# Side-chain replacements at a nanobody–acylphosphatase interface

The target was an acylphosphatase from a fungus of the Sordariomyceta, a small enzyme of the family that hydrolyses acyl phosphates. The site comprised two loops and the adjoining stretches of helix and strand.

Target sequence: MAKRVYFLAHGGQVQGVGFRYFTQKRASEYGLTGWCRNTDNNKVEGEAQGDEDALKKLLKDIDEGPRSARVVKLDQEERDLVQDENDFAVRR

Starting nanobody (VHH): QLQLVESGGGLVQAGGSMRLSCAASGSIIDNIMGWHRQAPGKQRELVAAITRVGTYYDDSVKGRFTISRDNTKNTVYLQMNSLKVEDTAVYYCARKPEGSTTGYYWGQGTQVTVSS

All structures and effects on binding described here came from calculation, not experiment. Each round modified the parent sequence, meaning the best design up to that point. Residues were numbered sequentially along each chain, without an antibody numbering scheme.

## CDR2 and its surroundings

Round 1 made the replacement Y56R in CDR2, the second of the binder's three recognition loops. The starting design could not be placed reliably on the target, so the contacts of Tyr56 were unknown. Predicted affinity was lower. The variant's placement was also uncertain, leaving no structural explanation.

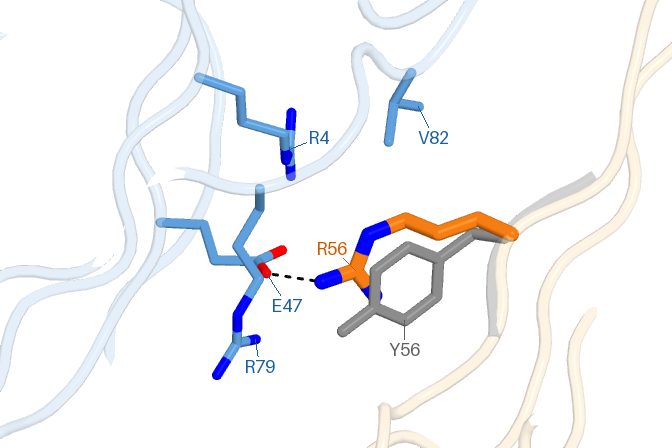
Y56R, with the old binder laid onto the new pose, showing the old side chain in gray, the new in orange, and target Arg4, Glu47, Arg79 and Val82 in blue. These views use one predicted model apiece and draw its polar contacts as dashes; the discussion ignores those that don't recur across predictions.

In round 2, A49L enlarged Ala49, another CDR2 residue without known partners. The calculation disfavored it. Again, no dependable binding mode emerged to show why.

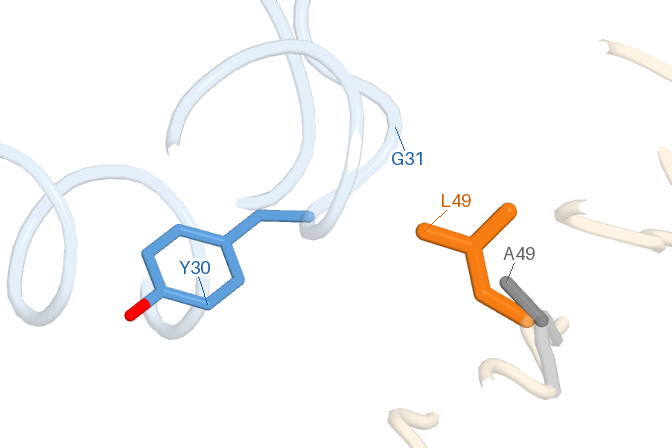
A49L near target Tyr30 and Gly31, with the old binder laid onto the new pose.

Round 3 combined T51D in CDR2 with Y104V in CDR3, both at positions whose contacts were undefined. Computed binding went down. The complex remained unresolved, and the effects of the two replacements could not be separated.

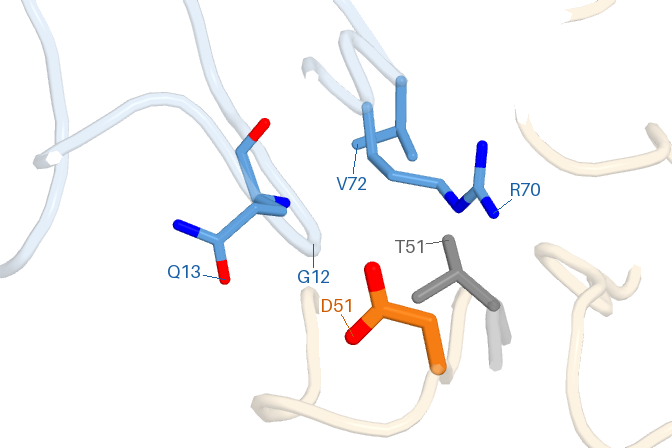
T51D with target Gly12, Gln13, Arg70 and Val72.

Round 4 used V53G to remove the branched side chain of Val53 in CDR2, whose partners were likewise unknown. Predicted affinity was higher, and the variant became the parent sequence. The binder now adopted a credible orientation, with Gly53 just grazing target Gly12 and Gln13. Since it made so little contact, glycine probably helped by making room or by letting CDR2 bend more freely.

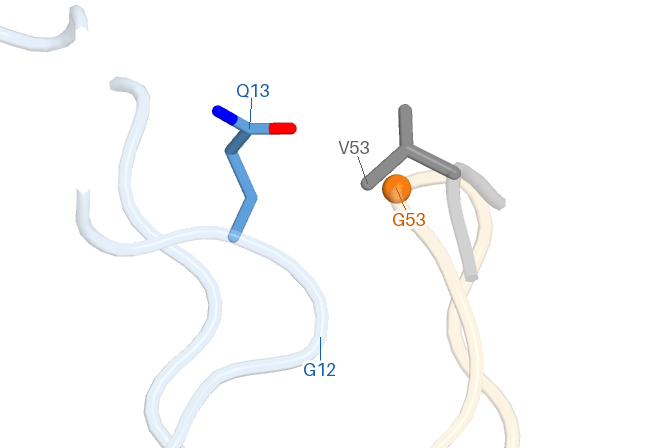
V53G beside target Gly12 and Gln13.

## Charged and aromatic side chains of CDR3 and CDR2

In round 5, E98R reversed the charge of Glu98 in CDR3, which had lain against target Arg70 and formed a salt bridge with it. Computed binding went up, and the replacement was carried forward. Arg98 rested on target Arg67 and hydrogen-bonded to its backbone, while binder Thr101 lost contact with target Glu64. Donating a hydrogen bond to this loop, which glutamate cannot normally do, may have outweighed both the lost salt bridge and the nearby positive charge of Arg70.

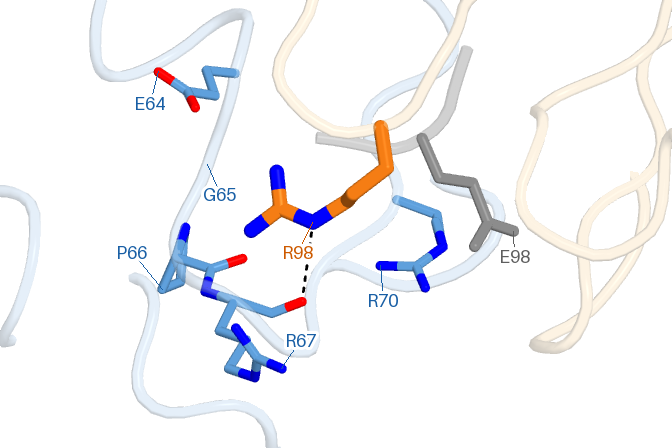
E98R with target Glu64, Gly65, Pro66, Arg67 and Arg70.

Round 6 introduced Y56H where binder Tyr56 leaned on target His10 and Val72. The result was a poorer predicted binder. Histidine touched the same residues, so the contacts did not explain the difference, although the larger tyrosine ring may have covered this strand surface better.

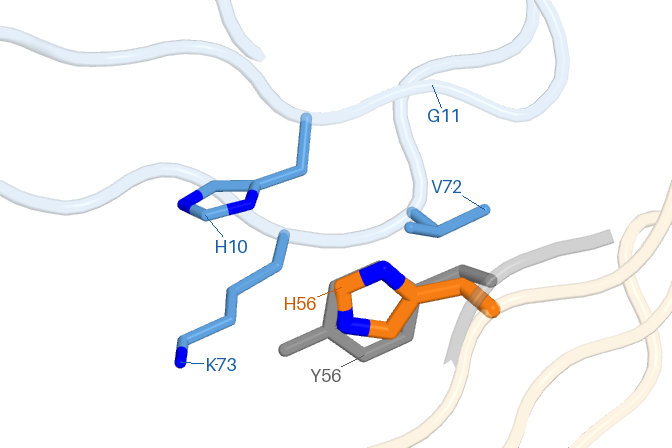
Y56H with target His10, Gly11, Val72 and Lys73.

Round 7 tested K96H in CDR3, where Lys96 formed a salt bridge with target Asp63 and hydrogen bonds to the backbone of Asp63 and Val71. The change was expected to reduce affinity. His96 only brushed target Val72. Binder Asp30 gained a backbone hydrogen bond to target Arg70, but Leu46 and Tyr104 lost their contacts with target Val72, as did Thr101 with target Lys60. Shorter and mostly neutral, histidine was presumably a poor partner for the aspartate.

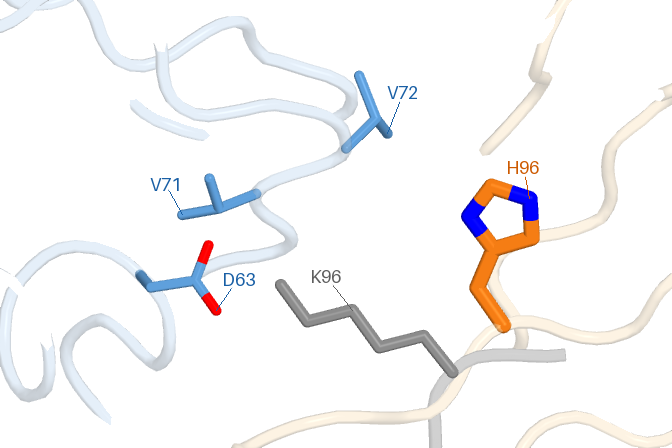
K96H with target Asp63, Val71 and Val72.

In round 8, R98N replaced the arginine that bonded to the backbone of target Arg67. Predicted affinity was essentially unchanged, and the parent sequence kept arginine. Asn98 instead lay against target Arg70 and hydrogen-bonded to it, suggesting that a neutral hydrogen-bond donor could serve here about as well as a charged one.

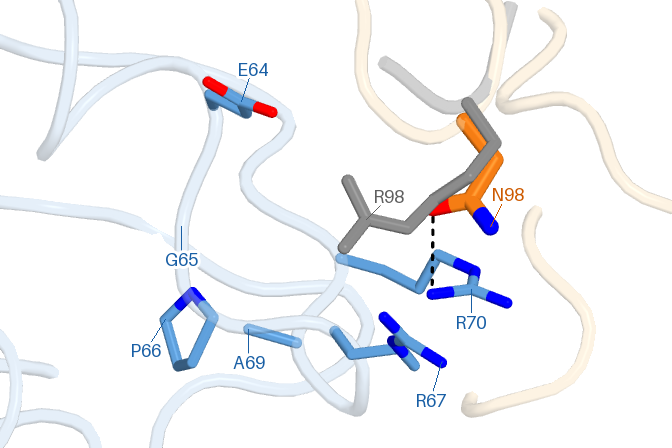
R98N beside the target loop, including Arg67, Ala69 and Arg70.

Round 9 paired R98N with Y104R, altering both the contact with target Arg67 and the tyrosine that hydrogen-bonded to the backbone of target Val72. The pair was disfavored by the calculation. Arg104 kept that backbone bond, Asn98 touched target Arg70 without a hydrogen bond, and binder Thr101 regained contact with target Glu64. Because R98N alone had been neutral, Y104R was the likelier cause, at least in this combination.

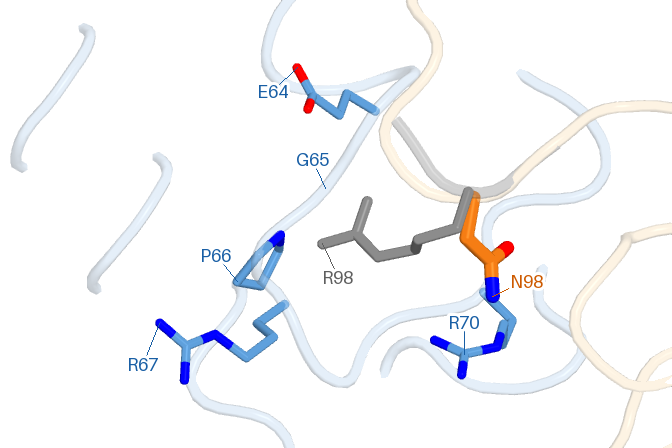
R98N in the paired variant, with target Glu64, Gly65, Pro66, Arg67 and Arg70.

Round 10 made the conservative replacement R52K in CDR2, where Arg52 had no persistent contact with the target. Computed binding stayed about level, and the change was not retained. Lysine found no lasting partner either, consistent with a side chain that contributed little to the interface.

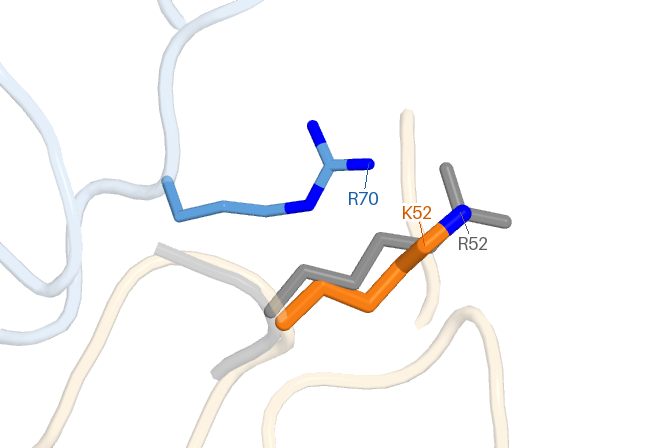
R52K with target Arg70.

## Around target Arg70, Val71 and Val72

Round 11 combined I32D with Y104L. Ile32 in CDR1 had nestled against target Arg70 and Val72, while Tyr104 bonded to the Val72 backbone. Predicted affinity was far lower, and the binder could no longer be placed with confidence. Putting a carboxylate against valine was plausibly costly, but Y104L may also have contributed.

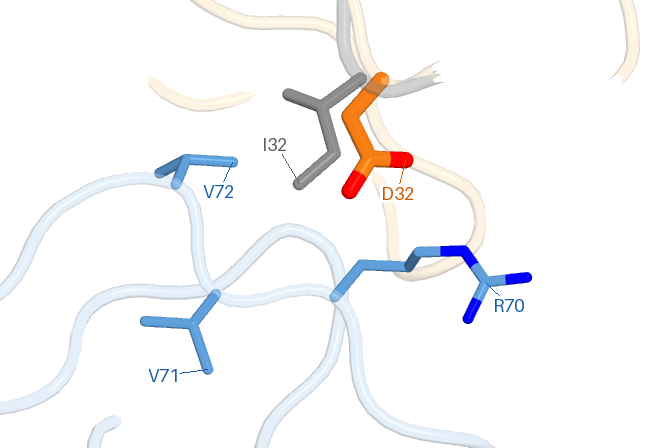
I32D with target Arg70, Val71 and Val72, the variant laid onto the earlier design's pose.

In round 12, I32Y alone changed the isoleucine lying on target Arg70 and Val72. This gave a much poorer predicted binder, with no reliable orientation. The position appeared to suit a compact aliphatic side chain, and the tyrosine ring was perhaps too bulky for the space.

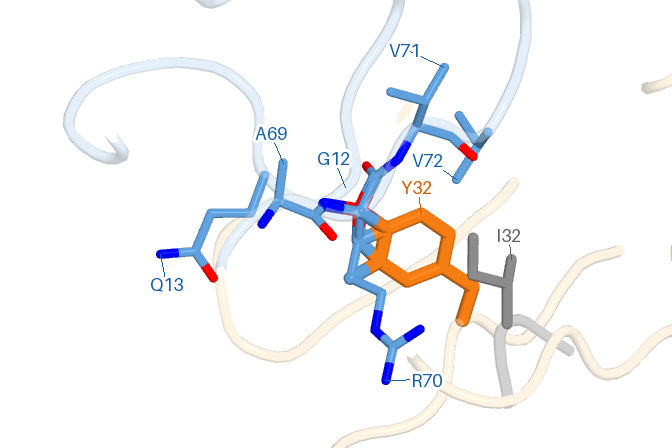
I32Y with target Gly12, Gln13 and Ala69 to Val72.

Round 13 applied K96R to the lysine that engaged target Asp63 and Val71. Computed binding went down. Arg96 kept a hydrogen bond to the Val71 backbone but no longer bonded to Asp63. Binder Ile32 also lost touch with target Arg70, as did Leu46 and Tyr104 with target Val72. Positive charge alone thus seemed insufficient, and lysine's reach and small tip probably mattered too.

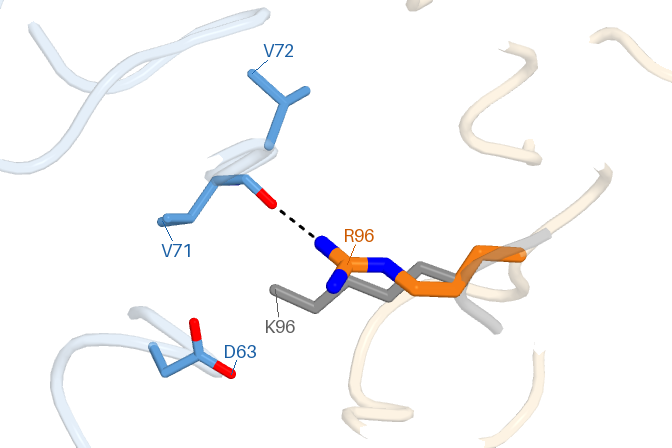
K96R with target Asp63, Val71 and Val72.

Round 14 brought together T51D and G53A in CDR2. Thr51 had sat against target Gly12 and Arg70, and Gly53 had skimmed Gly12 and Gln13. The pair was expected to reduce affinity greatly, and no trustworthy complex was obtained. Either a buried charge at position 51 or crowding at position 53 could have been responsible, as neither replacement was tested alone.

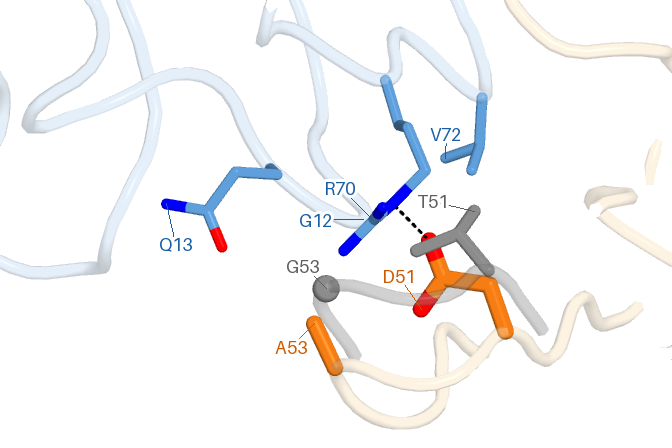
T51D and G53A with target Gly12, Gln13, Arg70 and Val72.

## Central CDR3 and the edge of CDR1

Round 15 made P97Q and T101S in CDR3. Pro97 had no stable target contact, whereas Thr101 rested on target Lys60. The calculation favored the pair, and both entered the parent sequence. Neither new residue engaged the target steadily. Binder Arg98 gained contact with target Glu64, while Leu46 and Tyr104 lost their interactions with target Val72. The loop may have settled into a more suitable shape, though neither replacement could be credited individually.

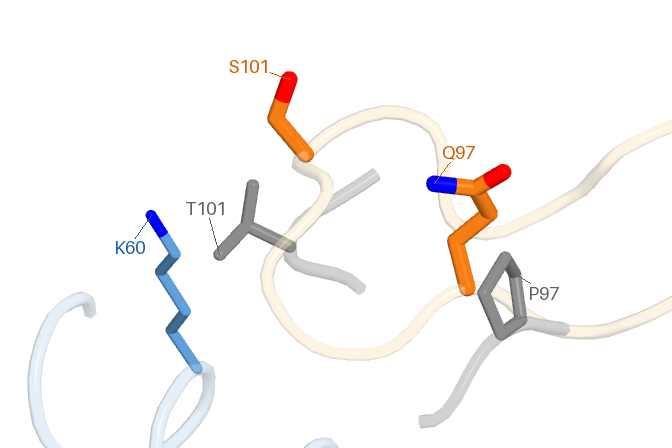
P97Q and T101S with target Lys60.

In round 16, M33I replaced Met33, a CDR1 residue without a regular partner on the target. Predicted affinity was higher, and the replacement was kept. Ile33 had no such partner either, so direct contacts did not account for the gain. Its branched side chain might have steadied the binder around neighbouring Ile32.

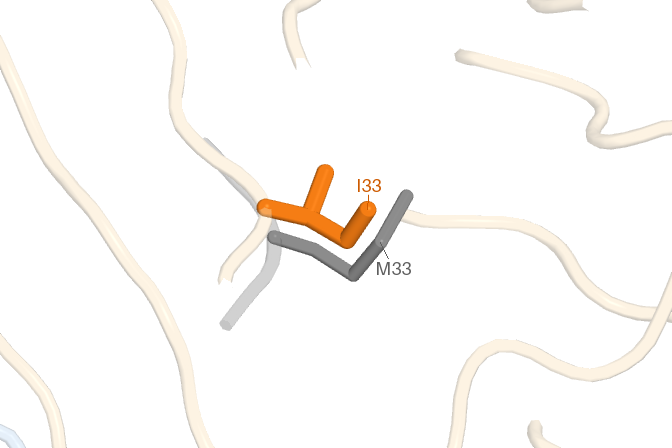
M33I, with no target residue close enough to be drawn.

Round 17 removed a side chain through R98G. By then, binder Arg98 hydrogen-bonded to the backbone of target Glu64, Gly65 and Pro66 and lay against Glu64 and Arg70. Computed binding went down sharply. Gly98 made no sustained contact, and binder Gly99 lost its backbone bond to target Asp63. Binder Lys96 exchanged its contact with target Val72 for bonds to the Asp63 and Val71 backbone. Arginine had probably anchored CDR3 by donating hydrogen bonds to carbonyl groups around the end of the target helix.

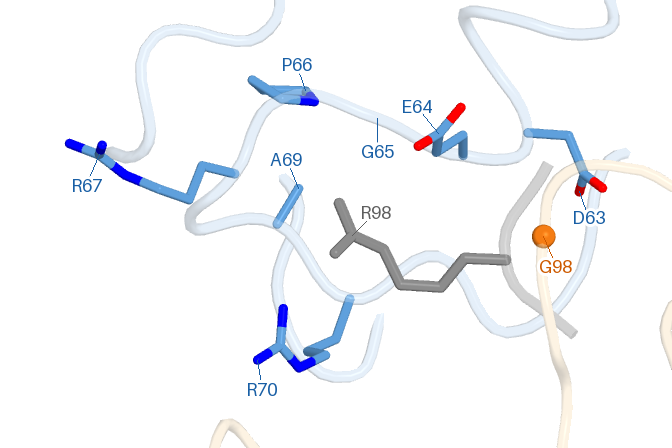
R98G with target Asp63 to Arg67, Ala69 and Arg70.

Round 18 tried R98I at the same arginine, with its bonds to target Glu64, Gly65 and Pro66. Predicted affinity was lower than for the parent sequence. Ile98 made only glancing contact with Glu64, binder Gly99 and Ser100 lost their backbone bonds to target Asp63, and Lys96 switched partners as in the preceding round. Hydrophobic bulk apparently could not stand in for hydrogen bonding.

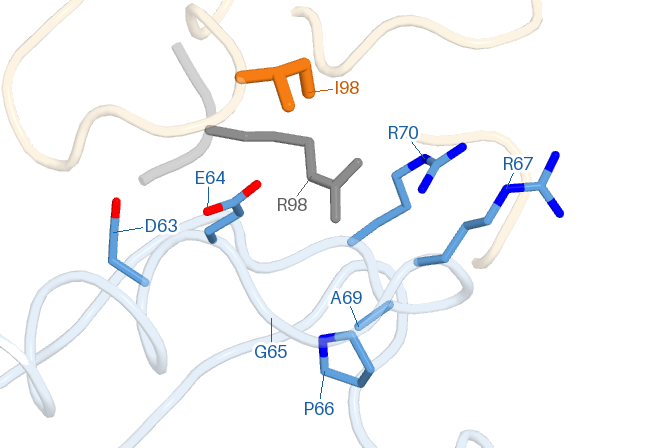
R98I with target Asp63 to Arg67, Ala69 and Arg70.

## The interface as a whole

The best design arose in round 16 and carried M33I, V53G, P97Q, E98R and T101S. It was a far better predicted binder than the starting nanobody, although confidence in its modelled interface was only moderate.

Final sequence: QLQLVESGGGLVQAGGSMRLSCAASGSIIDNIIGWHRQAPGKQRELVAAITRGGTYYDDSVKGRFTISRDNTKNTVYLQMNSLKVEDTAVYYCARKQRGSSTGYYWGQGTQVTVSS

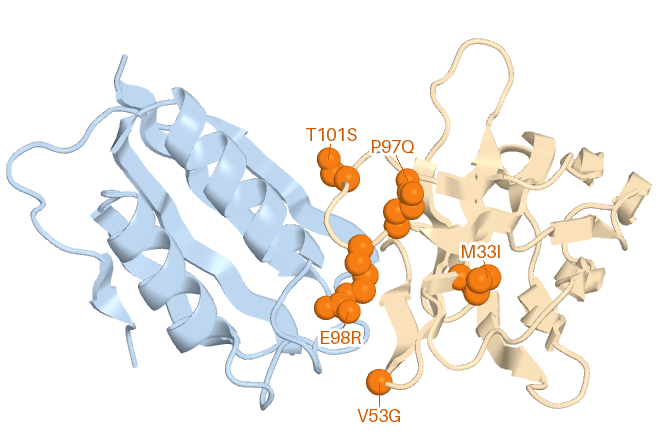
The final complex, with the target in pale blue, the binder in pale orange, and side chains that differ from the start as orange spheres.

The predictions favored a binder that combined close packing around target Val72 with polar contacts at the end of the helix. Binder Ile32, Ala49 and Tyr56 gathered around Val72, flanked by Thr51 on target Gly12 and Arg70 and by framework Leu46 on target Lys73. Among the residues tried, the calculation preferred a compact aliphatic side chain at position 32, alanine at 49, glycine at 53 and tyrosine at 56.

In CDR3, it favored lysine at 96 to pair with target Asp63, and a hydrogen-bond donor at 98, where asparagine had matched arginine in an earlier parent sequence. The backbone of binder Gly99 and Ser100 also bonded to Asp63. Away from direct contact, Ile33 and the combination of Gln97 with Ser101 were favored.

The predictions argued most strongly against tyrosine at 32, glycine at 98, and the paired replacements that put aspartate at 32 or 51. Glutamate or isoleucine at 98 and histidine or arginine at 56 or 96 were also disfavored. On this surface, fit and hydrogen bonding appeared to guide predicted affinity better than charge matching alone.